Mutants of a nanobody designed against a HEAT repeat protein

The target is a HEAT repeat domain-containing protein from Euryarchaeota.

Target sequence: MNGMLEESTGGNEQERWKAVSEMRRLGPQAVDYLIINLWDHDKMVRMAAVDALGSIGDPRAYEHLVSLIEDPDHDIRFACVNALGNLGDERATGPLKKACRDKNGYVRTIAAEILEKMLSAKKDSS

Starting nanobody, numbered sequentially: QVQLQESGGGLVQAGGSLRLSCAASGRVDSIKVMGWYRQAPGKERELVATIIDDGRTVYADSVRGRFTIARDNAKNTVYLQMNSLNPEDTAVYYCNAKVRDRTTGRPEEYWGQGTQVTVSS

Predicted complex (target, then binder):
Amino acid sequence: MNGMLEESTGGNEQERWKAVSEMRRLGPQAVDYLIINLWDHDKMVRMAAVDALGSIGDPRAYEHLVSLIEDPDHDIRFACVNALGNLGDERATGPLKKACRDKNGYVRTIAAEILEKMLSAKKDSS
Amino acid sequence: QVQLQESGGGLVQAGGSLRLSCAASGRVDSIKVMGWYRQAPGKERELVATIIDDGRTVYADSVRGRFTIARDNAKNTVYLQMNSLNPEDTAVYYCNAKVRDRTTGRPEEYWGQGTQVTVSS
Repeated sequence: MNGMLEESTGGNEQERWKAVSEMRRLGPQAVDYLIINLWDHDKMVRMAAVDALGSIGDPRAYEHLVSLIEDPDHDIRFACVNALGNLGDERATGPLKKACRDKNGYVRTIAAEILEKMLSAKKDSS
Repeated sequence: QVQLQESGGGLVQAGGSLRLSCAASGRVDSIKVMGWYRQAPGKERELVATIIDDGRTVYADSVRGRFTIARDNAKNTVYLQMNSLNPEDTAVYYCNAKVRDRTTGRPEEYWGQGTQVTVSS
């Protein structure tokens, strides 16, 4: 026994993924737990947390979601941009402009669409 | 790289208190979440308490109101104050850090060696 505890933290990644996916039903009560799961080593768990936070739409998630625009996985970056669009937080303008230069074409496309929607909404509200 | 060093475990009677410490060294500015997990014999490791880099805390239901996690930023150390201990709290307690590599953006996870907590009735 190496004495080392491995990355399985109270369950395998499938069990964690299911738990995270189901937490969206709890709404804002789940936000802090979901934020923890944004840093899971498993891509599927991170994806589920991003999607859940975007669906909940609580602004507490903004700072942590925006940091995932630099995730090495383009599927995570795409999900992050989409979740930021769902939040509608105007602070995302800069990060979304950066995502418009993403090396992945799907990330660029969704970032441009969301950025335009946000800028249009800002103009209407002034 | 982040290294985690735990201390403070031991034997305590039911109703007693212990304070665990976890000192972080290395690239501590990249840490996003720190916390404590525990594993009792024959059980899977479970979350006990975490503190997010923005100061928010999360507790397992089984320890809420009895355990308190806190961070000392000057020492890069997190503490777990464990009060009203009962035998079901007996486990090896592990410190955990979740980081984002500032160069690659890759999420990484680090564990301490574990410290035994034993609560006797």

Nothing here was measured; all structures and outcomes are computational predictions.

The first mutant carries V58Y and R100K. In the starting template, CDR2 Val58 rests against target Asp32 and Ile36, while CDR3 Arg100 lies on target Trp39 and pairs with Asp71. Predicted binding is weaker than the template's. Tyr58 meets target Tyr33 and Ile36, and Lys100 moves its salt bridge to Glu70, so losing the Asp71 link may contribute.

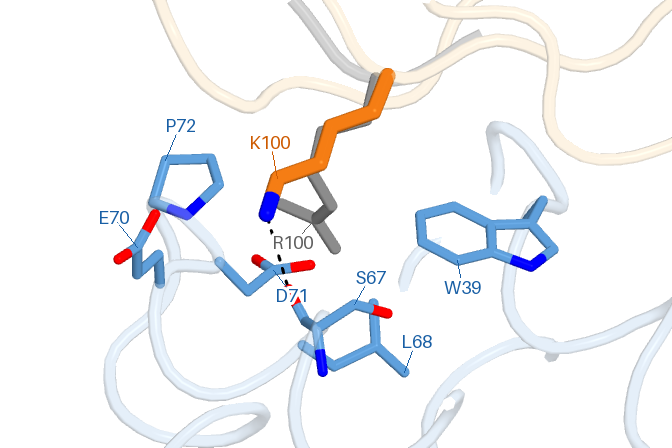
R100K near target Trp39, Glu70 and Asp71, with the old side chain gray, the new one orange and target residues blue. Each close-up shows one of several predicted models, with close polar atoms joined by dashes; the text counts only contacts that most of the models share.

D53Q and D54H replace two CDR2 aspartates, the first grazing target His64 and the second hydrogen-bonding to it. This mutant looks like an improvement in the model and becomes the template. Both new residues only brush the target, around Glu63, while binder Val99 gains a backbone hydrogen bond to target Trp39. Removing negative charge near Glu63 may help.

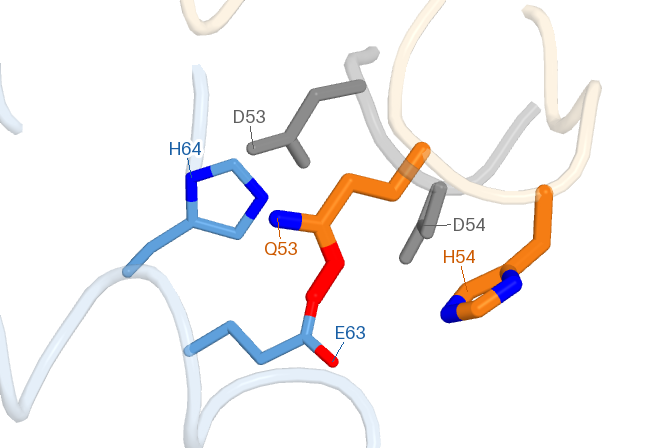
D53Q and D54H beside target Glu63 and His64.

Consider G105A and P107F in CDR3, where Gly105 skims target Glu70 to Pro72 and Pro107 sits on Trp39. Predicted affinity is greatly lowered. Ala105 meets target Pro72 and Phe107 reaches Arg46, but framework contacts elsewhere disappear. The added bulk may unsettle the loop.

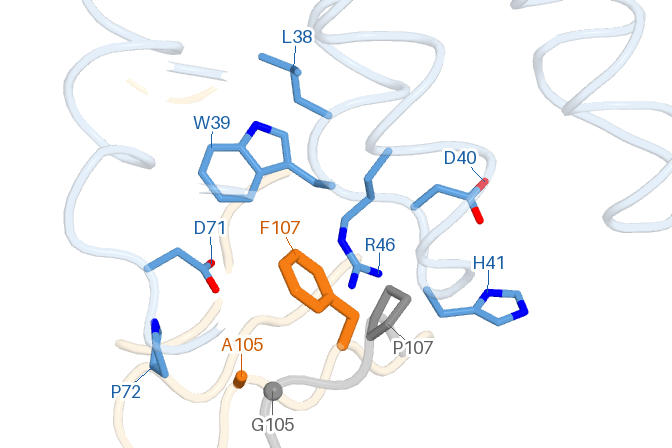
G105A and P107F near target Trp39, Arg46 and Pro72.

V58N, K98H and R100Y alter Val58, on target Asp32, Tyr33 and Ile36; Lys98, on Trp39; and Arg100, now against Ser67 and Leu68 and paired with Asp71. The computed result is a large regression. No reliable binding mode emerges, so the loss cannot be traced to one mutation.

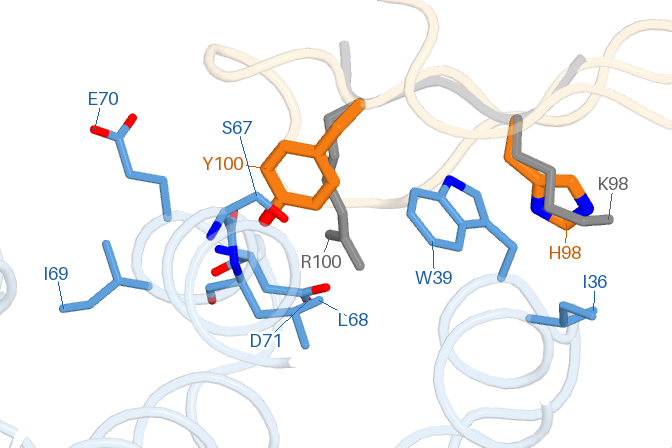
K98H and R100Y near target Trp39, Leu68 and Asp71.

R100S, T104G and G105N change that same arginine and two CDR3 residues lightly touching the target loop around Pro72. Binding is predicted to be much weaker, and the binder cannot be placed with confidence. Serine is probably too short to bridge target Leu68 and Asp71, and moving a glycine may reshape CDR3.

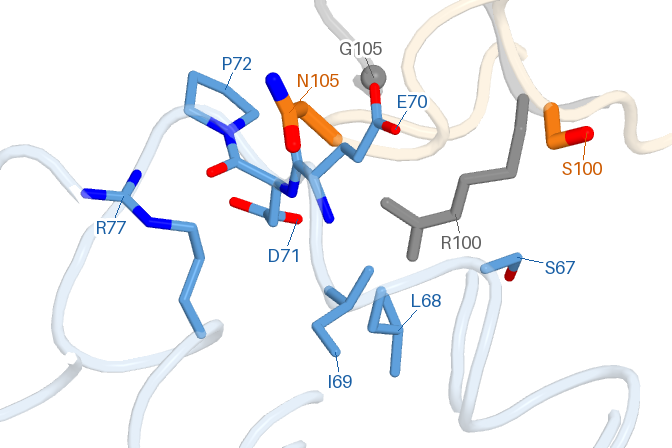
R100S and G105N near target Leu68, Asp71 and Pro72.

In the Q53D, R56T mutant, the residues replaced are Gln53, at the edge of target Glu63 and His64, and Arg56, which pairs with Asp32 and lies against the like-charged Arg60. This binder is expected to engage the target less tightly than the template. Asp53 makes no lasting contact, and Thr56 touches only target Asp32, apparently giving up a salt bridge for little new packing.

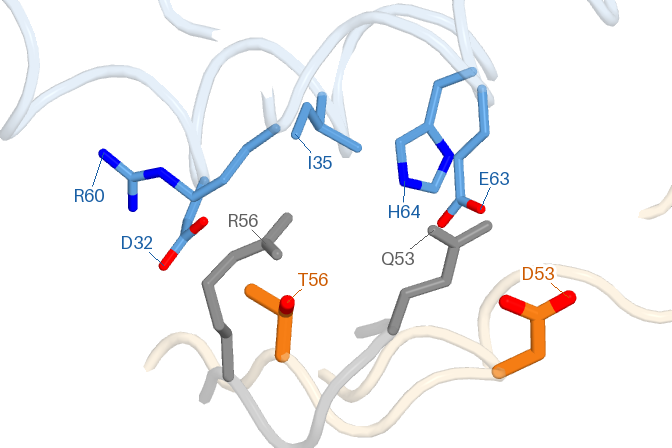
Q53D and R56T near target Asp32, Arg60 and His64.

The next mutant combines V58I, on target Asp32, Tyr33 and Ile36, with V99L, where the backbone hydrogen-bonds to Trp39. Its modelled binding is weaker than the template's. Ile58 gains no new partners and Leu99 loses the hydrogen bond, suggesting that the larger side chains add nothing useful.

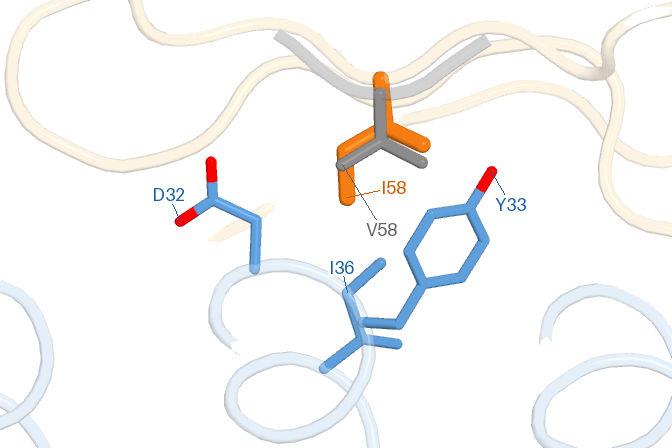
V58I against target Asp32, Tyr33 and Ile36.

I52T, R100Y and P107V replace Ile52 on target Asp32, Arg100 between Leu68 and Asp71, and Pro107 on Trp39. The prediction looks like a step forward, and all three enter the template. The binder shifts, leaving Thr52 in only faint contact. Tyr100 lies against target Trp39 and Leu68 and hydrogen-bonds to Asp71, while Val107 spans Trp39, Asp40 and Arg46. A ring tipped with a hydroxyl plausibly suits this partly nonpolar, partly acidic site, although R100Y alongside V58N and K98H fared poorly.

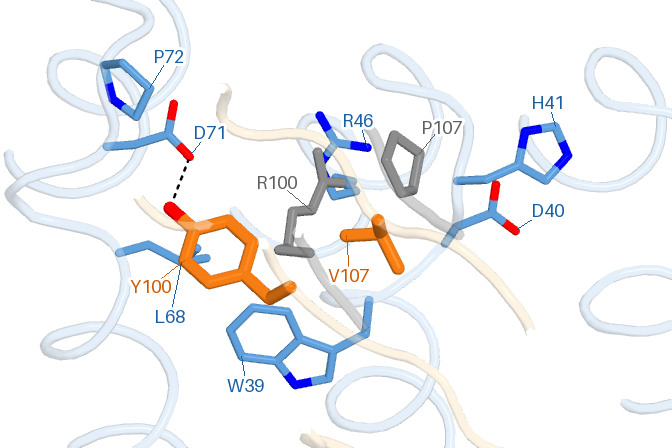
R100Y and P107V among target Trp39, Arg46, Leu68 and Asp71.

Take R56I and K98N, which remove the salt bridge to target Asp32 and the lysine lying on Trp39. Predicted affinity falls sharply, with no dependable placement of the binder. Both mutants lacking Lys98 behave this way, hinting that its long aliphatic stem matters against the indole ring.

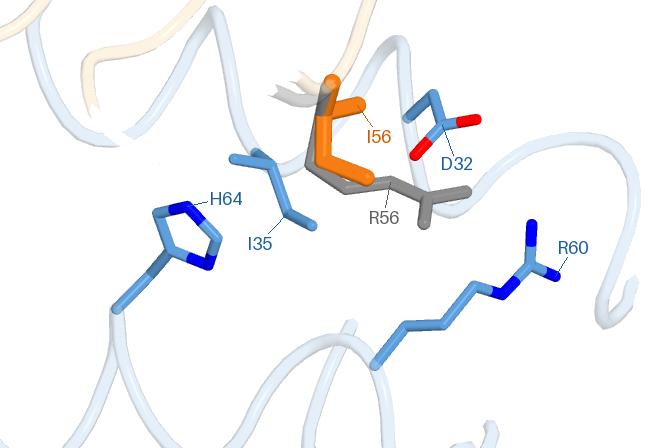
R56I near target Asp32, Ile35, Arg60 and His64.

K32R, Y100F and T104I affect CDR1 Lys32 on target Trp39, Tyr100 with its bond to Asp71, and Thr104 just touching Pro72. The model shows a severe regression. Arg32 and Phe100 still contact target Trp39, but Ile104 holds no stable contact and binder Gly105 loses its backbone bond to target Arg46. Phenylalanine cannot hydrogen-bond to Asp71, which may explain part of the loss.

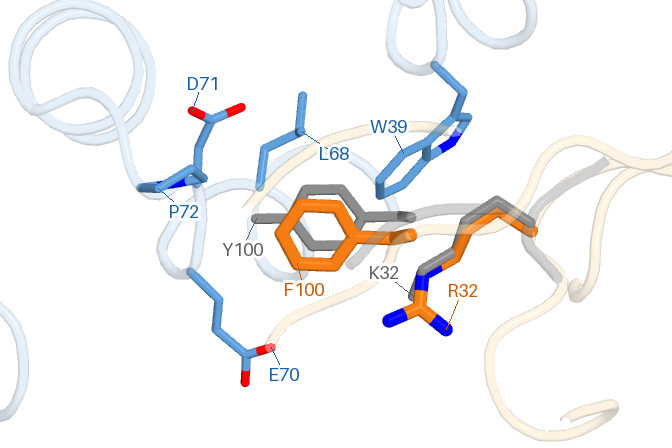
K32R and Y100F near target Trp39 and Asp71.

T52L, V58F and V107I enlarge Thr52, grazing target Ile35 and His64; Val58, on Leu5, Asp32, Tyr33 and Ile36; and Val107, on Trp39, Asp40 and Arg46. Computed binding is far weaker. Leu52 reaches target Ile36, Phe58 keeps the same partners and Ile107 adds His41. These contacts do not explain the drop, though crowding is possible.

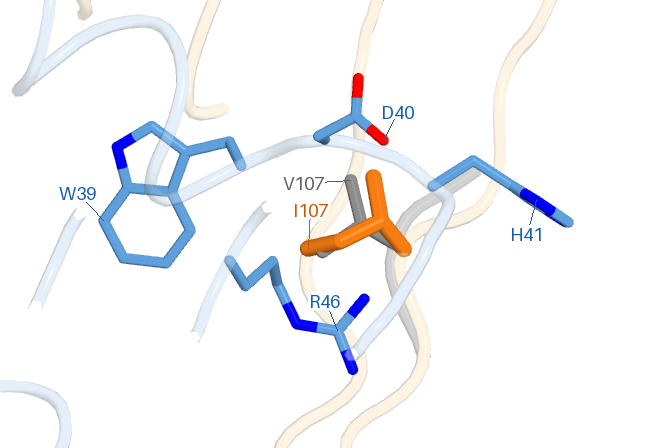
V107I beside target Trp39, Asp40, His41 and Arg46.

Y100M, R102Y and T104Y replace the tyrosine bonded to target Asp71, an arginine paired with Glu70 and the threonine near Pro72. This binder is predicted to hold the target far less tightly than the template and finds no convincing pose. Giving up both polar links to the acidic loop may be responsible.

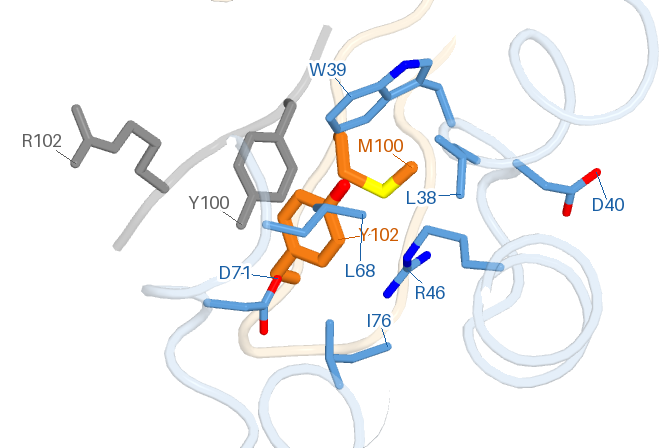
Y100M and R102Y near target Trp39, Leu68 and Asp71.

With K32W and T52Q, the positions tested are the lysine on target Trp39 and the threonine near Ile35 and His64. Expected binding is much weaker than the template's, again without a trustworthy pose. Either site may lack room for a larger residue.

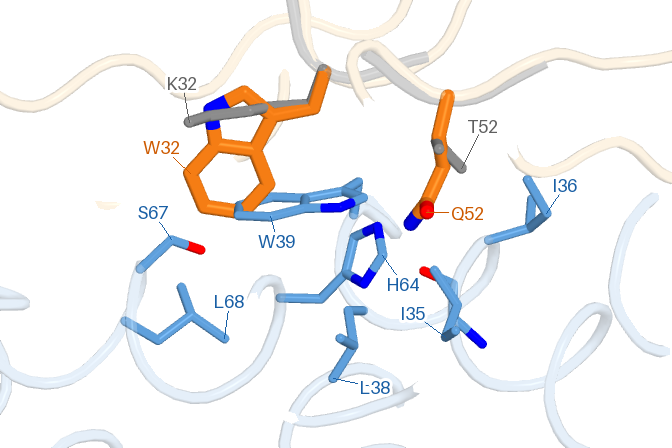
K32W and T52Q near target Ile35, Trp39 and His64.

Y59V and T103A change residues that only brush target Leu5 and Pro72, respectively. In the prediction this mutant looks about even with the template, which is retained. Val59 grazes target Tyr33 and Ala103 stays near Pro72, consistent with both being peripheral.

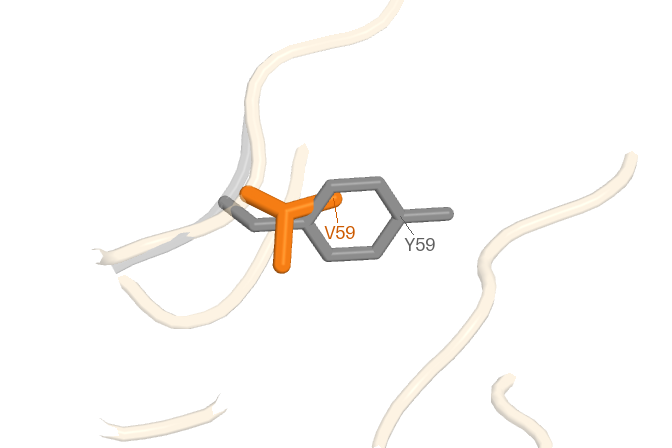
Y59V, with no target residue close enough to draw.

Consider R56F, Y59D and Y100K, replacing the arginine paired with target Asp32, the tyrosine near Leu5 and the tyrosine bonded to Asp71. Modelled affinity is greatly lowered. Phe56 covers target Asp32, Ile35 and His64, Asp59 skims Tyr33, and binder His54 loses its packing. Lys100 pairs with target Asp71 but leaves Leu68, suggesting that charge does not substitute for the ring.

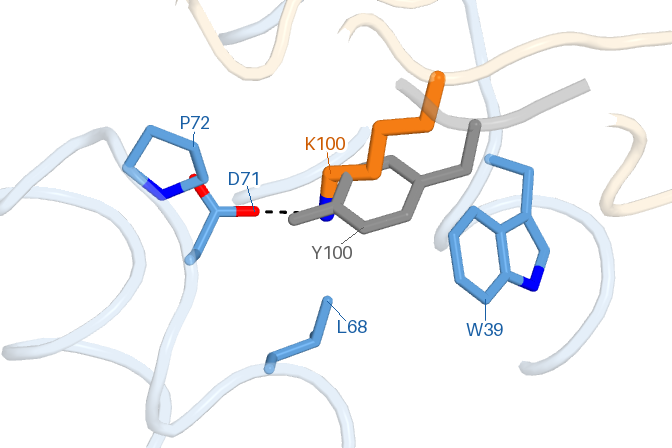
Y100K near target Trp39, Leu68 and Asp71.

H54D, R56I and E108D alter His54 on target Glu63 and His64, Arg56 between Asp32 and Arg60, and Glu108, which has no stable contact. The computed result is an improvement, and this becomes the template. Asp54 regains its hydrogen bond to target His64, Ile56 lies against Asp32, Ile35 and His64, and Asp108 remains free. Compact nonpolar packing, without repulsion from target Arg60, may outweigh the lost salt bridge. The return of Asp54 suggests that His54 was not essential to the earlier gain, and the presence of R56I casts further suspicion on K98N in their joint mutant.

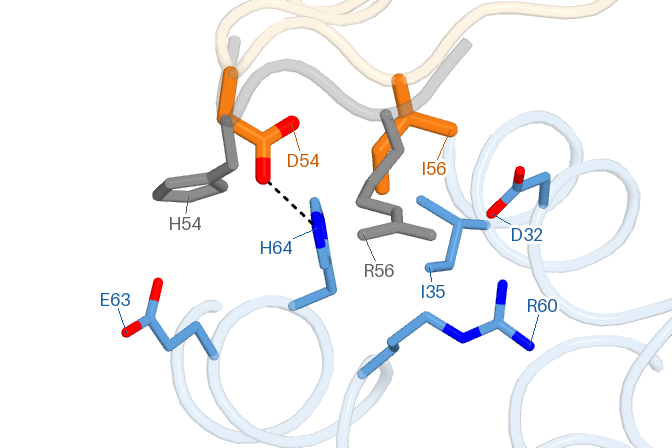
H54D and R56I near target Asp32, Ile35 and His64.

D54E, Y59P and Y100L replace the hydrogen-bond partners of target His64 and Asp71 and a tyrosine now grazing Tyr33. Binding is predicted to be far weaker. The binder shifts: Glu54 merely rests on target His64, Pro59 loses contact and Leu100 keeps only Trp39. Losing both hydrogen bonds is a likely cause, and proline may distort the strand.

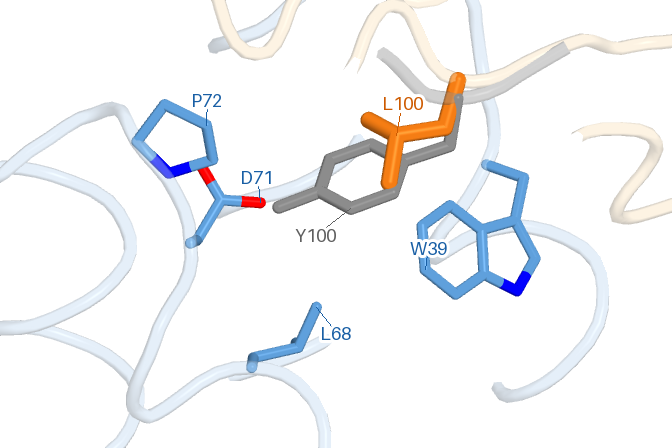
Y100L near target Trp39, Leu68 and Asp71.

The best design overall carries I52T, D53Q, R56I, R100Y, P107V and E108D. Its interface is modelled with confidence, and its predicted binding is far better than that of the starting nanobody.

Final sequence: QVQLQESGGGLVQAGGSLRLSCAASGRVDSIKVMGWYRQAPGKERELVATITQDGITVYADSVRGRFTIARDNAKNTVYLQMNSLNPEDTAVYYCNAKVYDRTTGRVDEYWGQGTQVTVSS

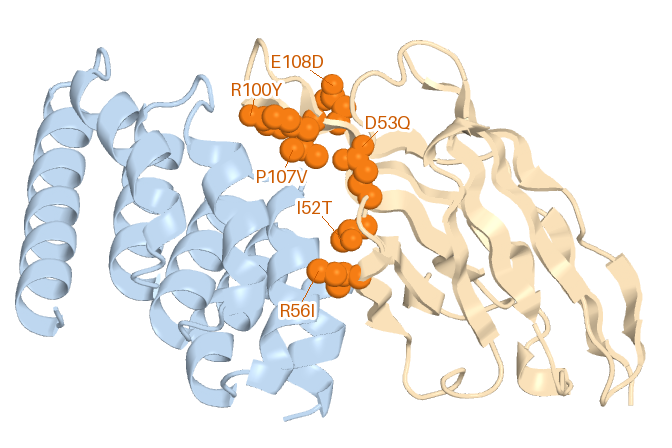
The final complex, with the target pale blue, the binder pale orange and side chains differing from the start as orange spheres.

The predictions favor a binder that surrounds target Trp39 with Lys32, Val33, Lys98, Tyr100 and Val107. Position 100 appears best served by tyrosine, which combines packing on target Trp39 and Leu68 with a hydrogen bond to Asp71, while the CDR3 backbone at 105 and 107 bonds to target Arg46 and His41. Along the target helix from Asp32 to Ile36, the preference is for compact side chains, namely Thr52, Ile56 and Val58, with Asp54 hydrogen-bonding to target His64 nearby. The predictions argue against replacing Lys32, Lys98, Val58, Gly105 or Tyr100, and against enlarging Thr52 or Val107. Because every mutant combines several mutations, each single-position preference remains an inference.